User: The target is a type II toxin-antitoxin system VapC family toxin from Streptosporangiaceae.

Target sequence: MDAGAVVQALVGEDADEIIDELSAVDWMSAPFLLDYEVHNVLRKMVFRCDIGADVAQEALDVYRELRISRHAVTSDMSCRIWTLRSNFSAYDASYVVLAETLDVPMVTTDKRLADAVRKHTGVGITDFGPAA

Starting binder: GWEEIKAAIERVIEVARATGRLSADLFRELLRILNRFLASPDATPEEREEAEDLIRRLMKLWRRSLRSR

Folding the sequences together gives this model.
């Protein structure tokens, strides 16, 4: 689960399908990077006036109660991230490689990331990009 | 036991659905209860799925309440 999907589930529009599609295992596994990215996404939304600061604070308070297993980068994962460097940023690859390692599908709201994952990896993907 | 906890949470969901409101404080407290149960070795696989379903339903209600403000 990447930070965009988490933030969409917390404060985004049309997130019921994201919430429905997540199992406790898939929903609850992420790299340690997730915490920093969630804070940064919410920070940007507040600065852009997409949400109020009070809404962002409530989202963070709820986020802290979510049961998320955080995973450190292993040597094997690090090698795999580097192998994928031509097609993914290291940040995106950290999520993709964790899903690959755990043999679980990845959930994202980023259609370009979803397309790249389908094209370059065997990771199953469910993408919830902006709905029409 | 779990059945009493589940029944209480389902009543909260019923009220929240009818009123369109679920406070962050109440949702966080229910999350703590459900996560404590999910961490317990006593939970059966069926009970774990029930708890996860309650979390998903509460989250949908909380975020709808949040967006309405």

Reply: All structures and binding outcomes here are computed predictions, not measurements.

User: The first candidate is Met59Asn/Trp62Ile. Binder Met59 rests against target Ala9, Leu10 and Trp27, and Trp62 against Leu10, Glu58, Ala59 and Val62. Is it a poorer binder than the start?

Reply: Yes, it is predicted to be far poorer, with no reliable placement on the target. Shrinking both side chains probably strips away nonpolar packing, though their effects cannot be separated.

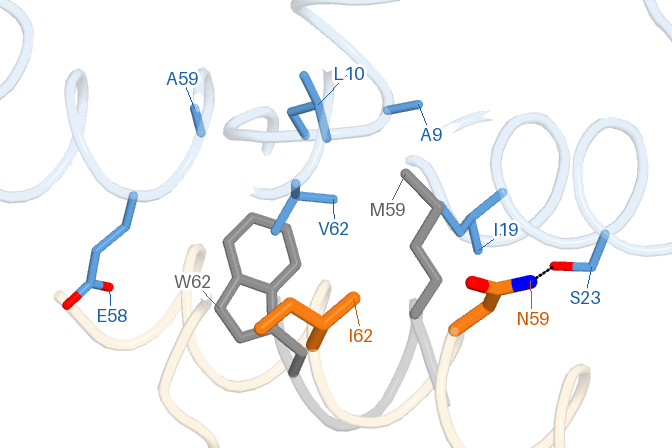
Met59Asn/Trp62Ile near target Leu10 and Val62, with old side chains gray, new ones orange and target residues blue. Each close-up shows one of several predicted models, with close polar atoms joined by dashes; a bond that most other predictions lack is treated as absent in the text.

User: Binder Asn35 hydrogen-bonds to the backbone of target Glu65 and touches Arg67. Does Asn35Leu bind less or more avidly?

Reply: Far less avidly, by prediction, and its position is uncertain. Leucine is similar in size but cannot make that hydrogen bond, which may anchor this helix.

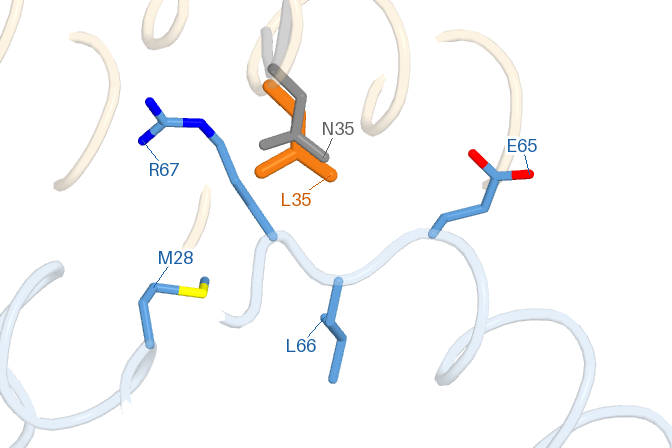
Asn35Leu, overlaid on the earlier design's pose, near target Glu65 and Arg67.

User: Binder Leu38 contacts target Arg67, and binder Leu66 contacts Val55 and Glu58. Is Leu38Ile/Leu66Glu favourable or unfavourable?

Reply: Strongly unfavourable in the prediction, which settles on no dependable arrangement. A carboxylate beside target Glu58 could be repelled, but the branched Ile38 may contribute too.

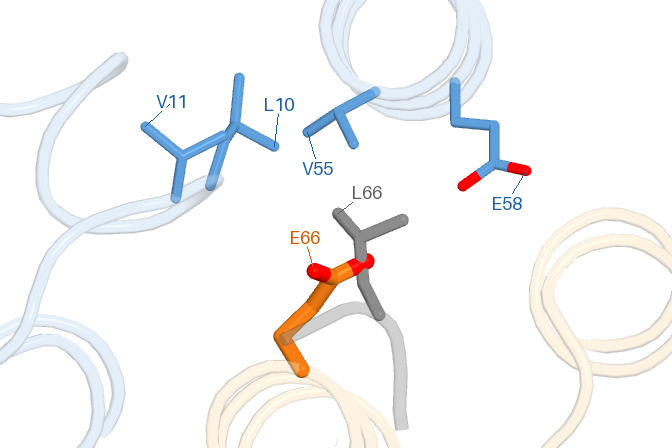
Leu66Glu near target Val55 and Glu58.

User: Trp2, in the binder's first helix, has no lasting target contact. Is Trp2Phe a poorer binder?

Reply: No, it is predicted to be equivalent. Phe2 also stays clear of the target, and the starting design remains the incumbent.

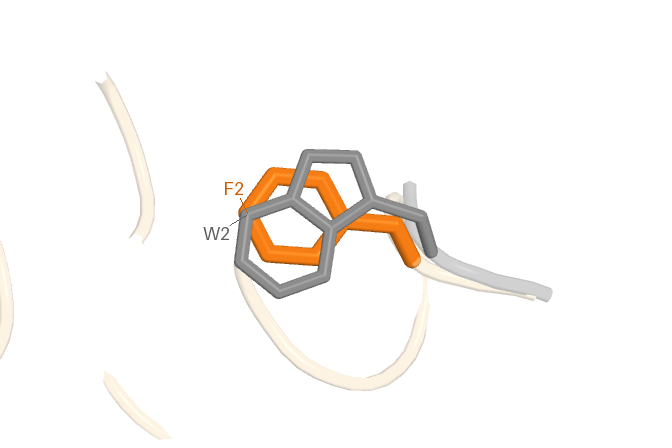
Trp2Phe, with no target residue close enough to draw.

User: Binder Ala24 touches target Glu58, while Arg56 lies against Ile19 and Asp20 and hydrogen-bonds to the Leu22 backbone. Does Ala24Pro/Arg56Met bind less or more avidly?

Reply: Less avidly, as modelled. Pro24 still touches Glu58, and Met56 meets Asp20 and Ser23 without the hydrogen bond. Binder Met59 also leaves target Ala9 and Leu10. Either proline's effect on the helix or the lost charge near Asp20 might be responsible.

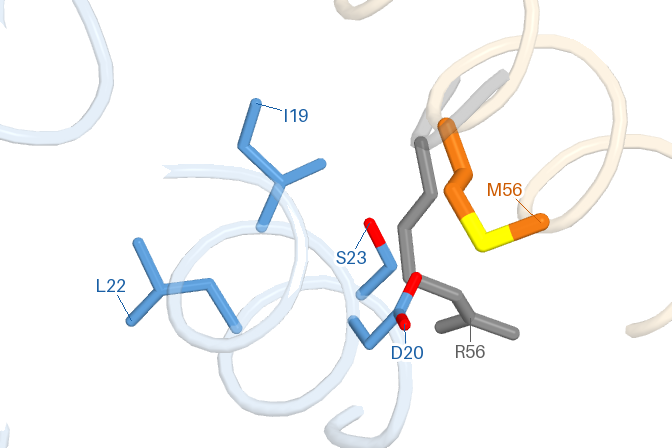
Arg56Met near target Ile19, Asp20 and Ser23.

User: Is Arg56Phe/Met59Trp favourable or unfavourable? It replaces that same arginine and the methionine by target Ala9, Leu10 and Trp27.

Reply: Neither; it is predicted to be neutral and is not kept. Phe56 lies against target Ile19, Leu22 and Ser23. Trp59 touches Ala9, Ile19 and Leu66 and hydrogen-bonds to the Ala9 backbone. The aromatic contacts may offset those lost.

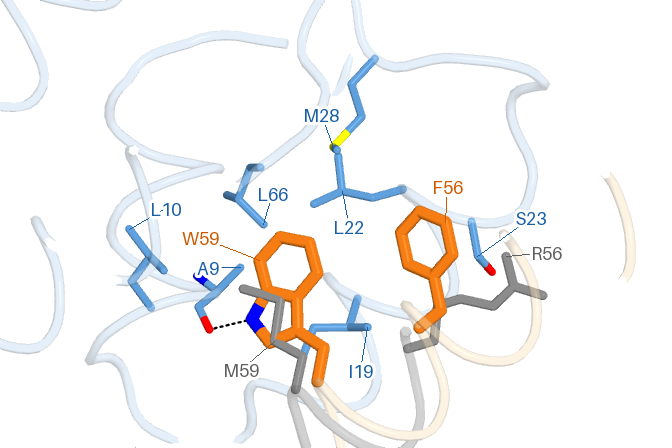
Arg56Phe/Met59Trp near target Ala9, Ile19 and Ser23.

User: Binder Ala24 sits against target Glu58, and Phe27 against Val62. Is Ala24Thr/Phe27Leu a poorer binder?

Reply: No, it is predicted to be better and becomes the incumbent. Thr24 adds a hydrogen bond to Glu58, while Leu27 keeps the Val62 contact. Binder Arg28 and Arg56 gain salt bridges to Glu65 and Asp20. The hydroxyl plausibly helps, but neither change is tested alone.

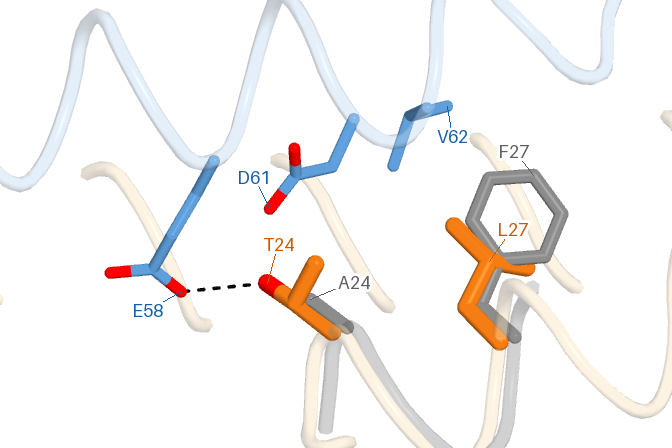
Ala24Thr/Phe27Leu near target Glu58 and Val62.

User: Binder Arg32 lies against target Glu65 and forms a salt bridge with it. Does Arg32Lys bind less or more avidly?

Reply: About equally avidly, by prediction, so arginine stays. Lys32 still touches Glu65, but both its bridge and Arg28's disappear, suggesting that these charge pairs add little.

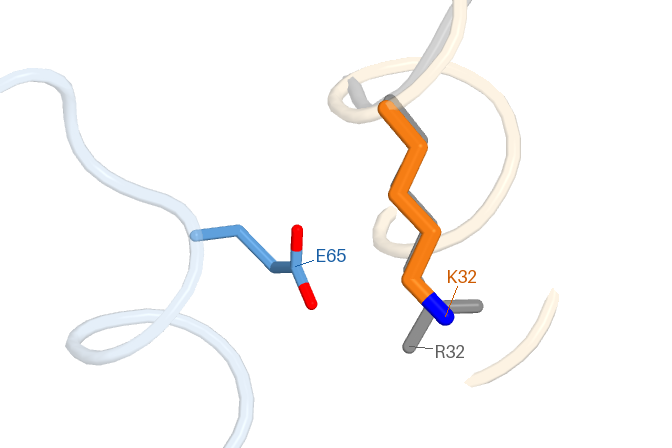
Arg32Lys beside target Glu65.

User: Binder Arg28 touches target Asp61 and Glu65, bridges to the latter, and sits near target Arg64. Is Arg28Ile favourable or unfavourable?

Reply: Favourable in the prediction, and it joins the incumbent. Ile28 still rests against Asp61 and Glu65. Removing the repulsion from Arg64 probably outweighs the lost salt bridge.

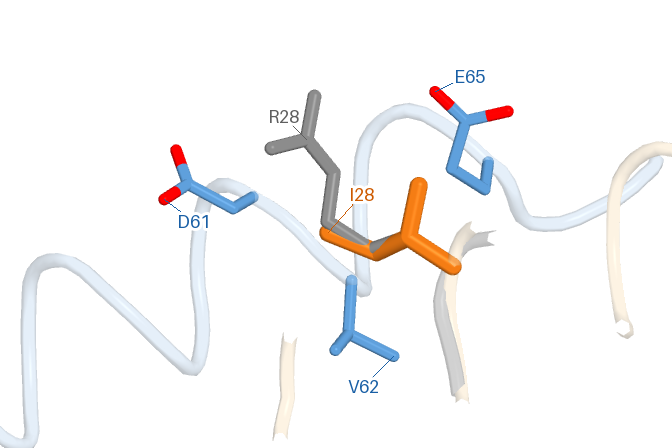
Arg28Ile near target Asp61 and Glu65.

User: Binder Arg63 hydrogen-bonds to the backbone of target Gln8, Ala9 and Gly12 and touches Ala15 and Ile19. Binder Leu66 contacts Val55 and Glu58. Is Arg63Val/Leu66Ile a poorer binder?

Reply: No, it is modelled as equivalent and is not adopted. Val63 meets Leu10 and Ala15, and Ile66 keeps Val55. Nonpolar packing may compensate for the missing hydrogen bonds, or arginine may gain little from them.

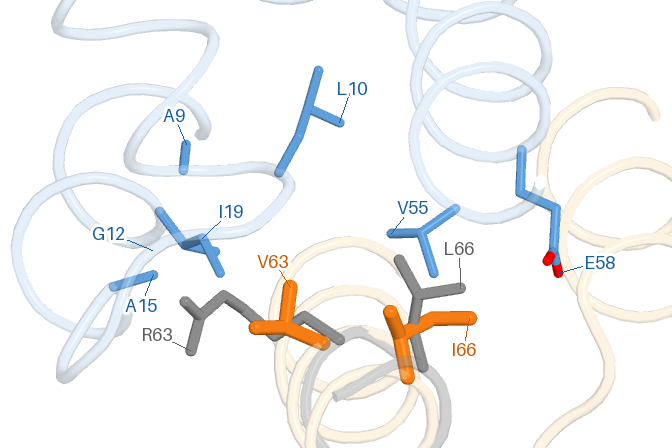
Arg63Val/Leu66Ile near target Leu10, Ala15 and Val55.

User: Binder Glu52 only grazes target Ser23 and Val25. Does Glu52Lys bind less or more avidly?

Reply: More avidly, as predicted, making it the incumbent. Lys52 touches Ser23, hydrogen-bonds to the backbone of target Ala24 and forms a salt bridge with Asp26. Reversing the charge likely suits this acidic loop.

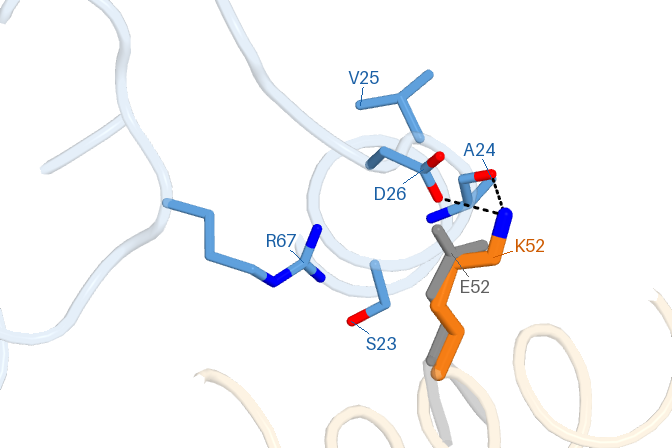
Glu52Lys near target Ser23, Ala24 and Asp26.

User: Binder Asn35 now hydrogen-bonds to target Arg67 as well as the Glu65 backbone. Is Asn35Arg favourable or unfavourable?

Reply: Unfavourable for predicted binding. Arg35 touches target Trp27 and Arg67 but makes neither hydrogen bond. As with leucine, losing the short amide seems costly.

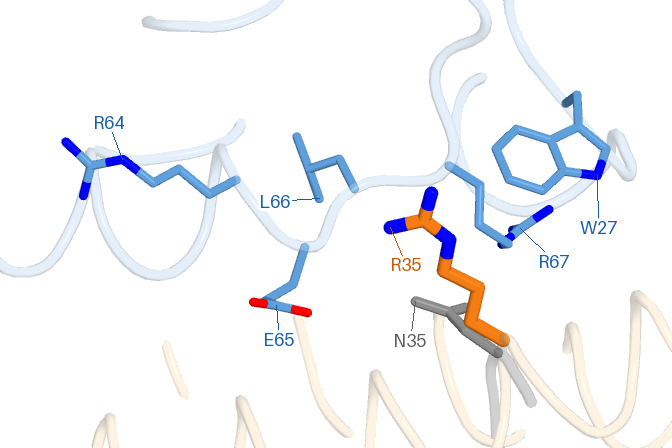
Asn35Arg near target Trp27, Glu65 and Arg67.

User: Binder Trp62 rests on target Leu10 and Val62. Is Trp62Tyr a poorer binder?

Reply: Yes, far poorer by prediction. Tyr62 keeps Val62 but loses Leu10. The larger indole seems necessary to span both, which also fits the earlier result involving isoleucine.

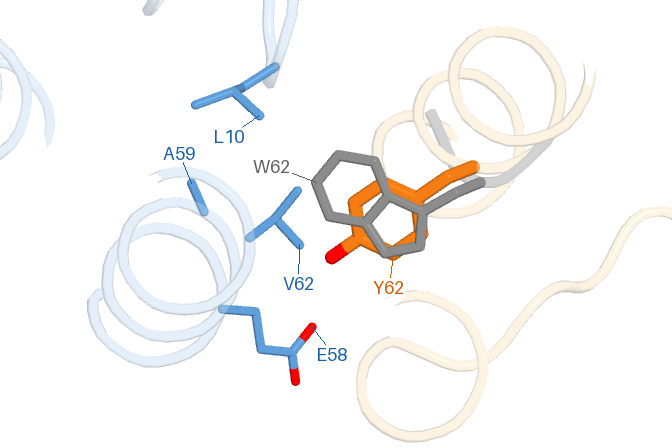
Trp62Tyr near target Leu10 and Val62.

User: Binder Leu66 lies against target Val55 and Glu58. Does Leu66Lys bind less or more avidly?

Reply: Less avidly, as modelled. Lys66 forms a salt bridge with Glu58 but leaves Val55, and binder Thr24 loses its hydrogen bond to Glu58. Together with the glutamate and isoleucine candidates, this suggests that the position prefers a nonpolar side chain.

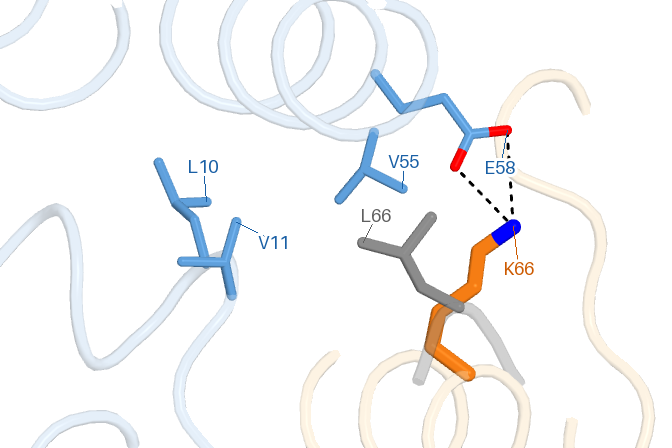
Leu66Lys near target Val55 and Glu58.

User: Binder Arg63 now hydrogen-bonds to the backbone of target Gln8, Ala9, Leu10 and Gly12, and touches Ile19. Is Arg63Ala favourable or unfavourable?

Reply: Neither; the prediction is neutral, so the incumbent stands. Ala63 only brushes Ala9, Leu10 and Ile19. Arginine's bonds may just repay the cost of immobilising and partly burying a long, charged side chain.

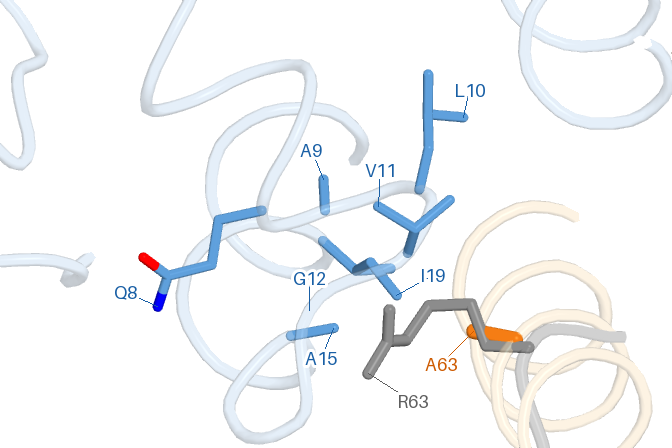
Arg63Ala near target Ala9, Leu10 and Ile19.

User: Is Arg63Asn, replacing that same backbone-bonded arginine, a poorer binder?

Reply: No, it is predicted to be better and becomes the incumbent. Asn63 hydrogen-bonds to the backbone of Ala9, Leu10 and Gly12, and binder Arg67 settles against target Val11 and Gly12. A compact amide probably supplies bonds that valine and alanine cannot, at less cost than arginine.

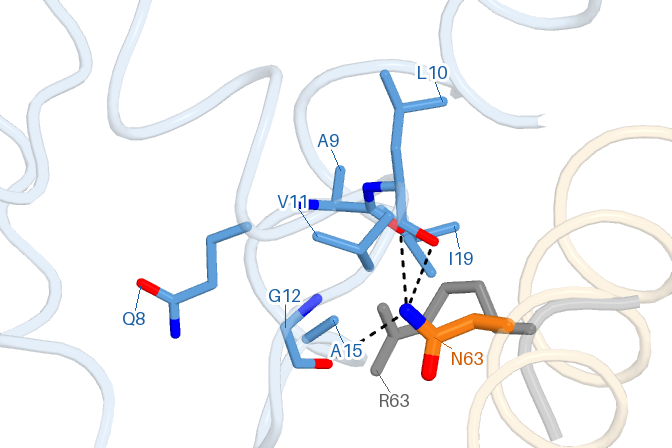
Arg63Asn near target Ala9, Leu10 and Gly12.

User: Binder Thr24 hydrogen-bonds to target Glu58, while Asn35 bonds to the Glu65 backbone and touches Arg67. Does Thr24His/Asn35Tyr bind less or more avidly?

Reply: Far less avidly, by prediction. His24 bonds to Asp61 instead, and Tyr35 lies against target Glu65, Leu66 and Arg67 without the backbone bond. Binder Leu27, Leu38 and Met59 lose contacts. The other substitutions at 35 make tyrosine suspect, though histidine may share responsibility.

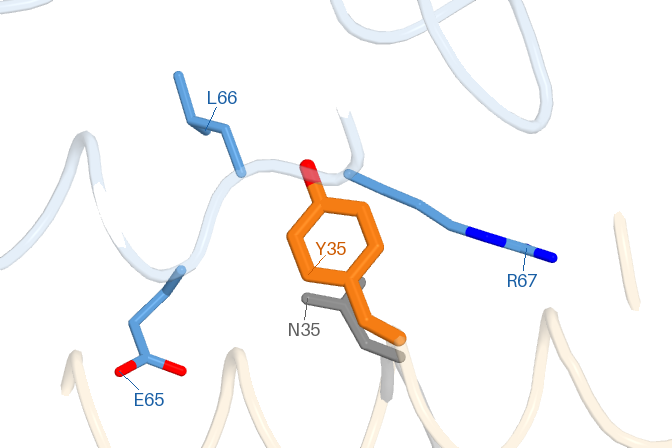
Asn35Tyr near target Glu65, Leu66 and Arg67.

User: Which design is best overall, and what does this target want?

Reply: The best carries Ala24Thr/Phe27Leu/Arg28Ile/Glu52Lys/Arg63Asn and is predicted to bind far better than the start, with a confidently modelled interface.

Final sequence: GWEEIKAAIERVIEVARATGRLSTDLLIELLRILNRFLASPDATPEEREEAKDLIRRLMKLWNRSLRSR

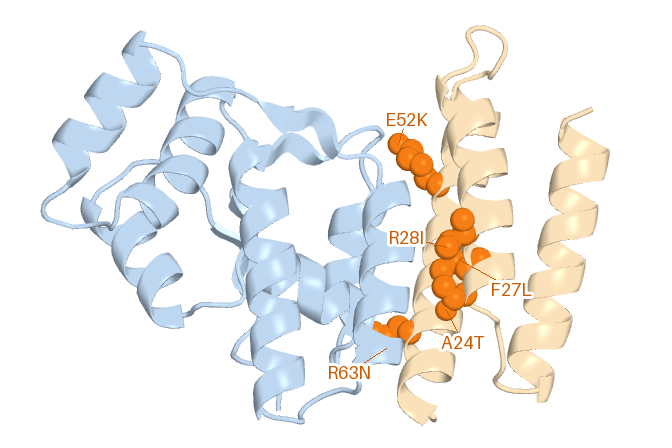
The final complex, with the target pale blue, the binder pale orange and side chains differing from the start as orange spheres.

The predictions favour a nonpolar centre, with binder Trp62 spanning target Leu10 and Val62, Leu66 against Val55, and Leu27 and Met59 alongside. They favour short amides facing exposed target backbone: Asn35 at Glu65, and Asn63 at Ala9, Leu10 and Gly12. Thr24, adopted together with Leu27, offers a hydroxyl to Glu58.

Positive charge is favoured selectively. Binder Lys52 suits target Asp26, and Lys60, Arg64, Arg67 and Arg69 also meet acidic residues, although their value is untested. Near target Arg64, uncharged Ile28 does better than arginine. The predictions argue against replacing Asn35, shrinking Trp62 or putting a charge at binder position 66, even one that gains a salt bridge.